The target is 50S ribosomal protein L13 from the Parcubacteria group.

Target sequence: MKKYTIDAKGRVPGRVATEVAVLLMGKNRTDFARNRIPDVEVEVTSSAEMSLNAKKLTDKMYYSHSGFPGNLKIRSQAQLVKTKGAQEILRRAVYGMLPKNKLRAQMIKNLKIK

Starting binder sequence: SDEEWERAMEIIELLKEGRGADEAEEFVDEAVRDEEGRETVFRAVNRLERMIEAGDPEAEDAVDQLYDIMMIAYLKQEEEENQ

Structure prediction before any mutation:
């Protein structure tokens, strides 16, 4: 088991999420294999202290849709971020970055966010 | 593809100039829909990281923008999947 600890304090959320995804997939290891879950655990600390502008990120998604009323789900996610914080945003972003295969749900279990 | 990679490099240069955020959003939103595009976007980020290591200050702001654009694209994609 290889354990990785990432301090997210003051870091850009997209960059943290990308690093986490790389570690969970094992792309940084010589024994990388697309059909295997690496024997790793990734812990992210200080996720609430990221350089996160969740409101701006959510507003950007809404603006990109030209304010179309069909963006109500995106606004609901913004309120979820407001109430549940950076942990939910980070976990969902990492999950989206993982390969879309049946191992994805198992890979995300190796991620612990504090 | 070679064409997709050339577009990605074009966008990187725009971002380093403080331009091209809309073009980057459009490119990334489409690219992350399949595995080849996801790999291309990842390679583009790695290229910017190498420029940062080489001392290119414009690459730092560009990579931060690209990371945020990627995160938004993946969140949009997740929303589509949950419908």
């Amino acid at each position: 088991m290889k354990k990785y600890t990432i301090d997210a304090k003051g870091r850009v959320p997209g960059r943290v999420a990308t690093e986490v995804a790389v570690l969970l997939m094992g792309k940084n290891r010589t024994d990388f294999a697309r059909n295997r879950i690496p024997d790793v655990e990734v812990e992210v600390t200080s996720s609430a202290e990221m350089s996160l502008n969740a409101k701006k990120l959510t507003d950007k998604m809404y603006y990109s849709h030209s304010g179309f009323p069909g963006n109500l789900k995106i606004r609901s996610q913004a309120q979820l971020v407001k109430t549940k914080g950076a942990q939910e945003i980070l976990r969902r972003a990492v999950y989206g970055m993982l390969p879309k295969n049946k191992l994805r749900a198992q890979m995300i279990k190796n991620l612990k966010i504090k | 593809s070679d064409e997709e990679w050339e577009r990605a490099m074009e966008i990187i240069e725009l971002l380093k100039e403080g331009r091209g955020a809309d073009e980057a959003e459009e490119f990334v939103d489409e690219a992350v829909r399949d595995e080849e595009g996801r790999e291309t976007v990842f390679r583009a980020v790695n290229r910017l990281e190498r420029m940062i290591e080489a001392g290119d200050p414009e690459a730092e702001d560009a990579v931060d923008q690209l990371y945020d654009i990627m995160m938004i694209a993946y969140l949009k994609q997740e929303e589509e999947e949950n419908q």

Every structure here, and every verdict on whether binding rises, falls or holds, is computed rather than measured.

## Round 1: Position 25

What would you expect E25K to do to binding, if anything? Probably nothing, says the prediction. In binder helix 2, Glu25 forms a salt bridge with the target's Lys60, which lysine only grazes. That bridge seems dispensable, and the starting design remains the incumbent.

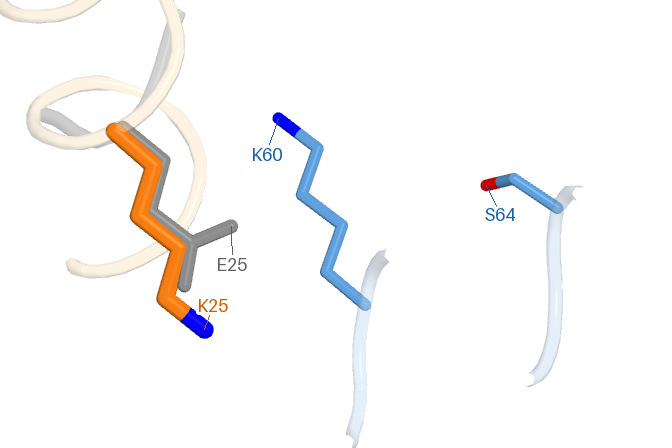
E25K near Lys60 and Ser64, with the old side chain gray, the new one orange and target residues blue. These views use one predicted model apiece and draw its polar contacts as dashes; the text goes by what most predictions agree on, which may be fewer bonds.

## Round 2: Positions 38 and 70

Which way does predicted binding move with R38H and M70E? Downward, so both are dropped. Arg38, in helix 3, hydrogen-bonds to the target's Gly96 backbone, while Met70, in helix 4, brushes target Thr18. The variant has no reliable pose, but histidine's shorter reach or the new charge could be responsible.

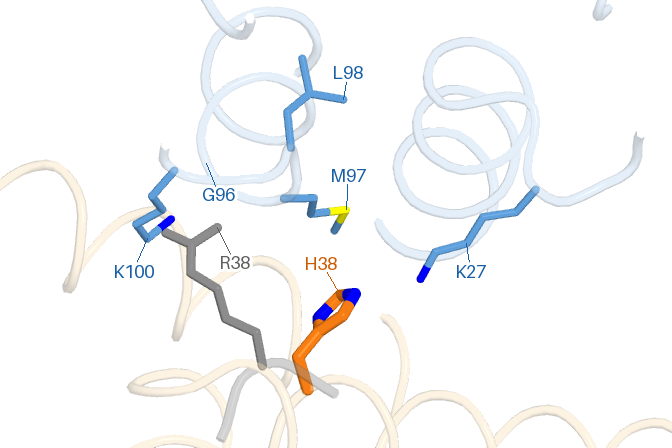
R38H with target Lys27, Gly96, Met97, Leu98 and Lys100.

## Round 3: Positions 42 and 76

Which binds more tightly, the incumbent or its F42Y, K76V variant? Neither; they look equivalent in the model, and the incumbent stays. Phe42 rests on the target's Thr18, whereas tyrosine only skims it and nearby residues. Val76 gives up lysine's faint contact with target Ser64.

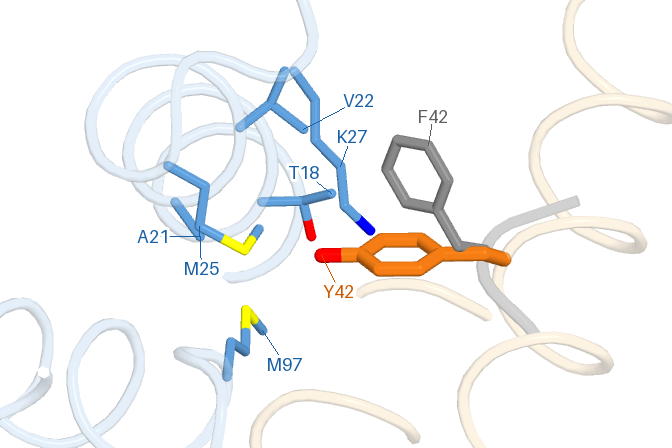
F42Y with target Thr18, Ala21, Val22, Met25, Lys27 and Met97.

## Round 4: Position 22

Does D22E help or harm binding? Neither, by prediction, so it is not kept. Neither acid holds a steady contact with the target from this spot in helix 2.

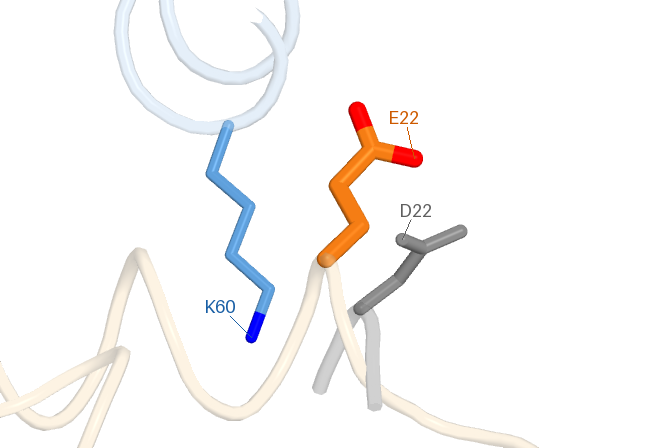
D22E and target Lys60.

## Round 5: Positions 67, 79 and 83

What is the net effect of Y67W, E79R and Q83R? A predicted loss in binding, and all are discarded. Tyr67 lies against the target's Gly14, Arg15 and Thr18; the other two positions contribute little contact. Tryptophan may crowd that patch, or the arginines may repel this basic target, but there is no dependable pose to consult.

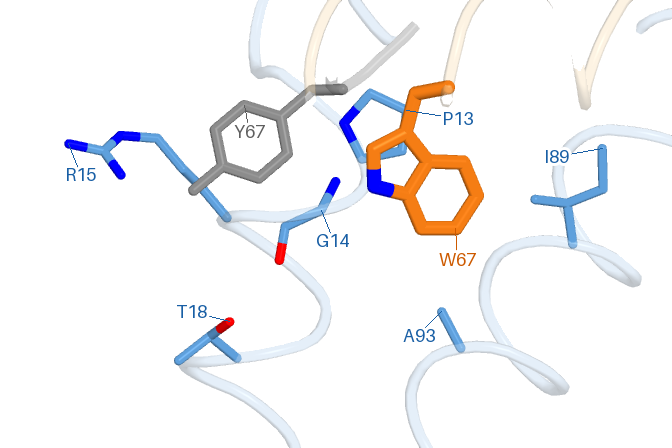
Y67W with target Pro13, Gly14, Arg15, Thr18, Ile89 and Ala93.

## Round 6: Positions 35 and 82

What happens to affinity with E35S and N82Q? Computed affinity holds steady, and the incumbent stands. Serine abandons Glu35's salt bridge to the target's Arg34, while Gln82 gains only a glancing touch on target Arg92.

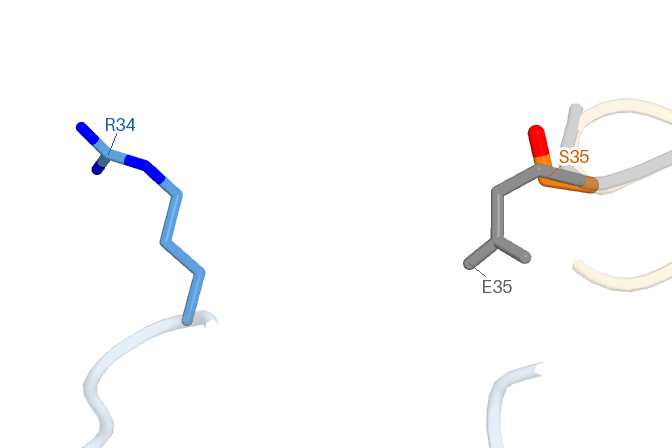
E35S and target Arg34.

## Round 7: Position 35

What would you expect from E35Y? Probably no change in predicted binding, so it is set aside. Tyrosine merely brushes the target's Arg34. With serine also tolerated, the original salt bridge appears optional.

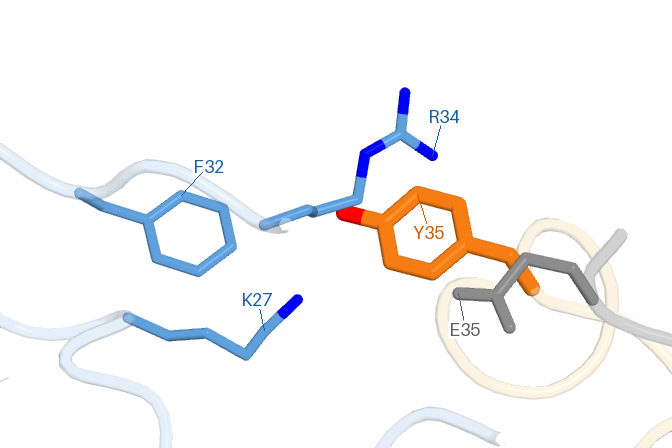
E35Y with target Lys27, Phe32 and Arg34.

## Round 8: Position 49

Where does modelled binding go with E49A? Down, and glutamate stays. From helix 3, Glu49 pairs with the target's Arg15, which small, uncharged alanine cannot do. The variant's pose is uncertain, but this lone mutation suggests that the bridge matters.

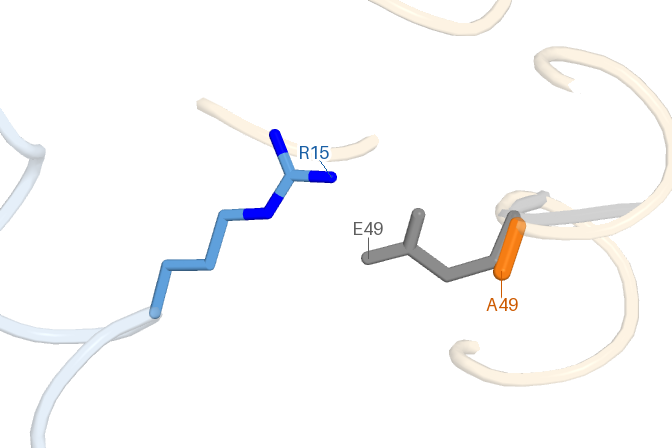
E49A laid onto the earlier design's pose, beside target Arg15.

## Round 9: Position 67

Compare Y67T with the incumbent: which binds more tightly? The variant, by a large predicted margin, and it takes over. Threonine keeps tyrosine's packing on the target's Gly14 and Arg15, loses that on Thr18, and hydrogen-bonds to the Arg15 backbone.

The binder's Glu60 now pairs with Arg15 too, and its Arg38 gains backbone bonds to target Met97 and Leu98. A small polar side chain plausibly lets the surfaces settle closer.

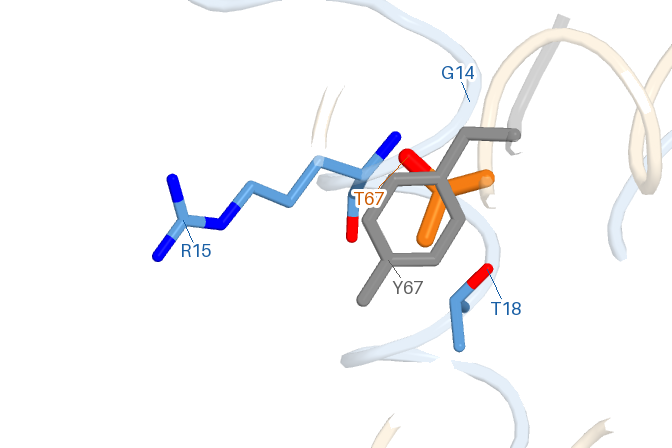
Y67T with target Gly14, Arg15 and Thr18.

## Round 10: Positions 39, 64 and 80

Do E39D, D64N and E80A help or harm? Neither, really, in the calculation, so none is retained. Asp39 preserves a salt bridge to the target's Lys27 and adds Arg34. Asn64 exchanges a bridge to target Arg15 for a hydrogen bond, and Ala80's backbone bonds to target His65.

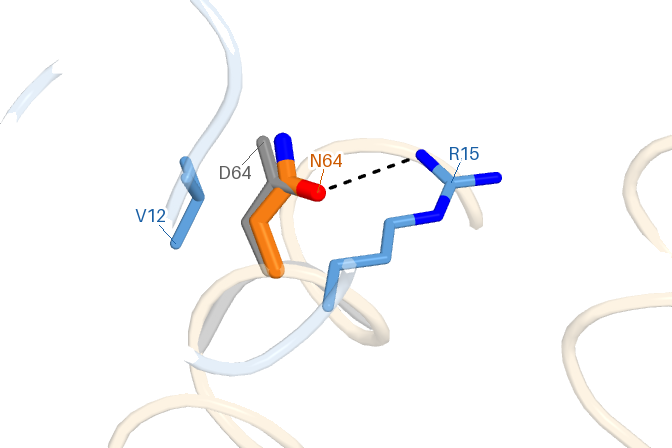
D64N with target Val12 and Arg15.

## Round 11: Positions 49 and 78

What do E49D and E78W amount to together? A net gain in predicted binding, making a new incumbent. Asp49 keeps the bridge to the target's Arg15, although binder Glu60 and Asp64 lose theirs. Glu78 leans on target Tyr95, while tryptophan covers both Tyr95 and Arg92. An aromatic ring suits arginine, but the shorter acid also sheds a close approach to target Glu19, so either mutation could contribute.

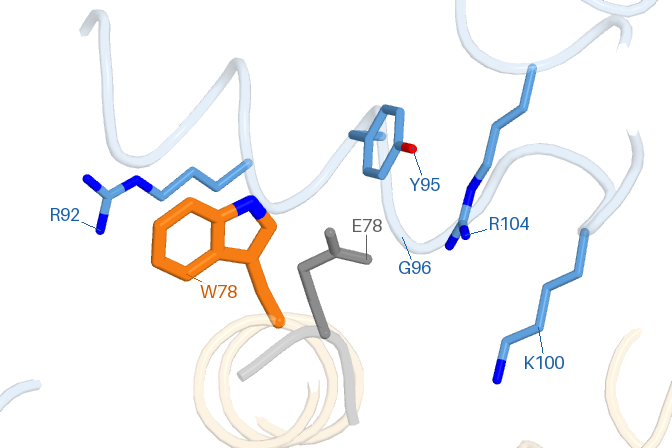
E78W with target Arg92, Tyr95, Gly96, Lys100 and Arg104.

## Round 12: Positions 64, 72 and 80

What happens to affinity with D64N, I72N and E80W? It is predicted to rise, and all three carry forward. Position 64 still sits against the target's Val12. Asn72 trades isoleucine's packing on target Leu57 and Lys60 for a hydrogen bond to Gln77, and position 80 moves from target His65 to Pro69. Binder Met71 and Leu75 also reach target Ile89. Helix 4 seems better seated, though no single mutation can claim that.

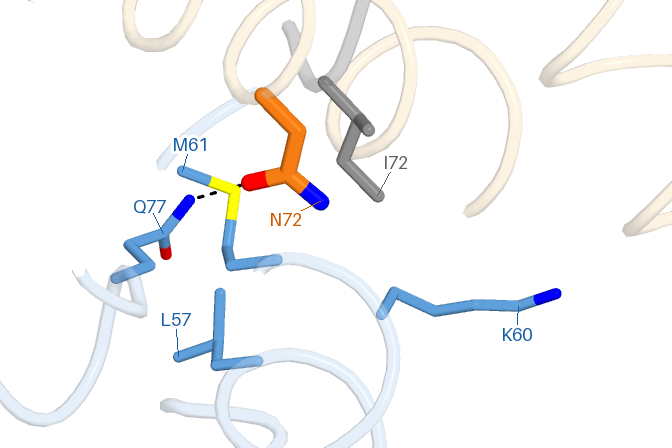
I72N with target Leu57, Lys60, Met61 and Gln77.

## Round 13: Position 75

What would you expect L75V to do? Weaken predicted binding greatly, so leucine stays. Leu75 spans the target's Ile89, Arg92 and Ala93; valine reaches only Ala93, and binder Met71 loses Ile89 as well. This largely hydrophobic patch apparently needs leucine's length.

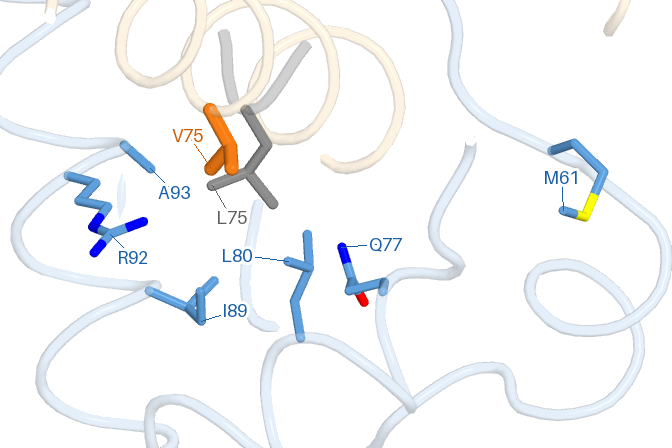
L75V with target Met61, Gln77, Leu80, Ile89, Arg92 and Ala93.

## Round 14: Position 67

Which direction does computed binding take with T67S? It stays flat, and threonine remains. Serine still nestles against the target's Gly14 and Arg15 but loses the Thr18 contact and the backbone hydrogen bond. Small size may therefore matter more than that bond.

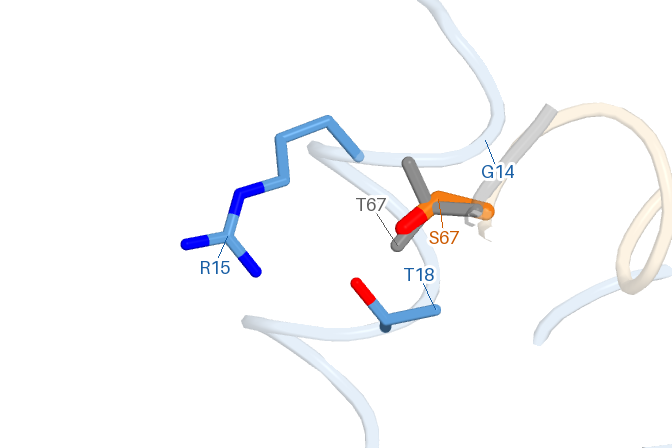
T67S with target Gly14, Arg15 and Thr18.

## Round 15: Positions 49, 67, 71 and 79

Which binds more tightly, the incumbent or a variant with D49E, T67S, M71F and E79L? The variant, by prediction, and it becomes the incumbent. Glu49 keeps the bridge to the target's Arg15, and Ser67 here retains the backbone bond. Phe71 extends methionine's contacts with target Pro13, Gly14, Ile89 and Ala93 to Ala17 and Leu90. Leu79 replaces a bridge to target Arg75 with packing on Leu80. Fuller hydrophobic contact is a plausible explanation, though neither M71F nor E79L is tested alone.

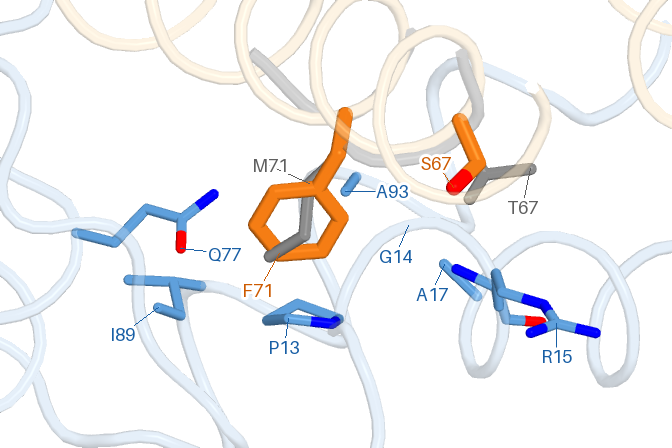
M71F and T67S with target Pro13, Gly14, Arg15, Ala17, Gln77, Ile89 and Ala93.

## Round 16: Positions 39 and 72

Do E39V and N72R help or harm? They harm predicted binding severely and are rejected. Val39 swaps a bridge to the target's Arg34 for packing on Phe32. Arg72 forfeits the bond to target Gln77 and brings positive charge beside Lys60. The binder shifts, and its Asp68 loses hydrogen bonds to target Gly14 and Gln77. Repulsion, the lost bridge or both may be at work.

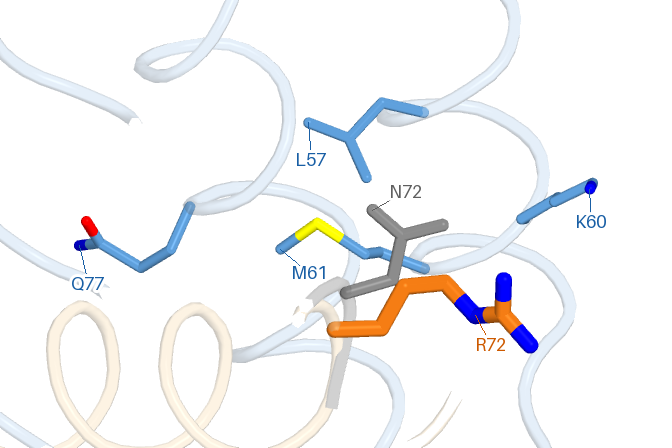
N72R with target Leu57, Lys60, Met61 and Gln77.

## Round 17: Positions 52, 64 and 74

What is the net effect of I52V, N64Q and Y74S? A large predicted loss, so the incumbent holds. Position 52 only grazes the target's Arg15 either way, while Gln64 packs on that arginine but loses the hydrogen bond. Ser74 reaches target Ala93 but surrenders tyrosine's bond to the Gly96 backbone and its packing on Met97. Binder Arg38 lets go of target Met97 and Leu98 too. The missing ring is a likely, but unproven, cause.

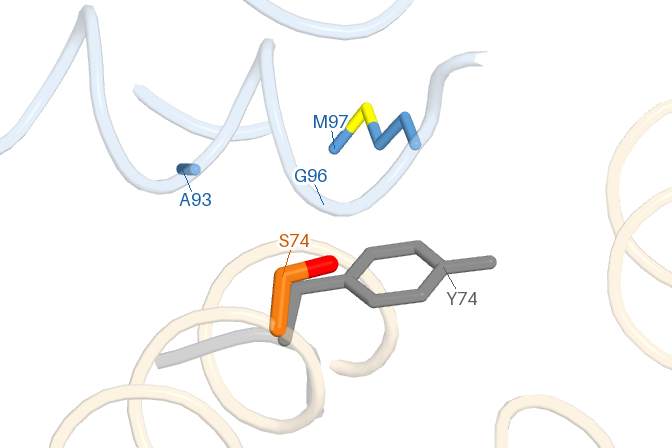
Y74S with target Ala93, Gly96 and Met97.

## Round 18: Positions 39, 49 and 76

What becomes of affinity with E39Y, E49V and K76L? It falls sharply in the model, and none is kept. The salt bridges from Glu39 to the target's Arg34 and from Glu49 to its Arg15 both vanish. The binder docks differently, with position 76, previously free, now against target Ala93 and Gly96. Losing the acids may release the original pose, consistent with E49A.

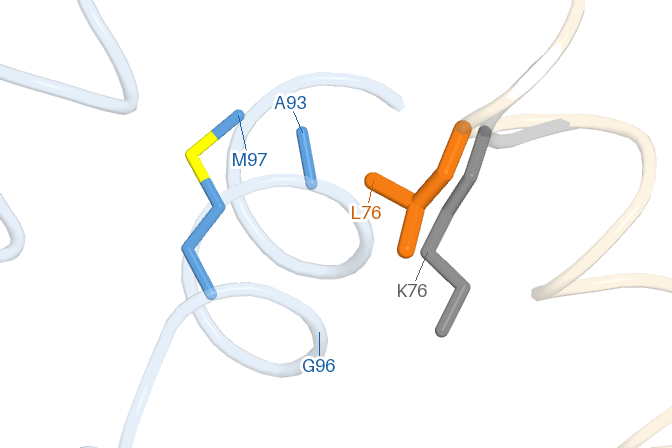
K76L with target Ala93, Gly96 and Met97, the old binder laid onto the new pose.

## What does this target want?

The best design comes from round 15 and is predicted to bind far better than the start. It carries D64N, Y67S, M71F, I72N, E78W, E79L and E80W, with Glu49 restored.

Final binder sequence: SDEEWERAMEIIELLKEGRGADEAEEFVDEAVRDEEGRETVFRAVNRLERMIEAGDPEAEDAVNQLSDIMFNAYLKQWLWENQ

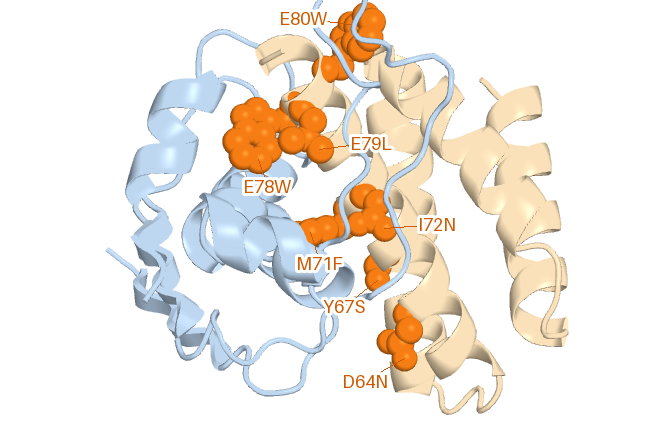
The final complex, with the target pale blue, the binder pale orange and side chains that differ from the start as orange spheres.

The predictions favor an interface built on binder helices 3 and 4. Single mutations give the clearest lessons: an acid at 49 facing the target's Arg15, a small serine or threonine at 67 against its Gly14 and Arg15, and leucine at 75 reaching its Ile89.

With less certainty, they favor aromatic binder residues: Phe71 in the hydrophobic pocket, Tyr74 over target Gly96 and Met97, and Trp78 against target Arg92, with Leu79 on target Leu80. Around these, the binder's Arg38 bonds to the target backbone, an acid at 39 meets target Arg34, and asparagines at 64 and 72 bond to target Arg15 and Gln77.

The predictions argue against bulky rings at 67, shorter side chains at 74 or 75, removing the acid at 49, and positive charge at 72. Binder positions 22, 25 and 35 appear tolerant of the changes tried.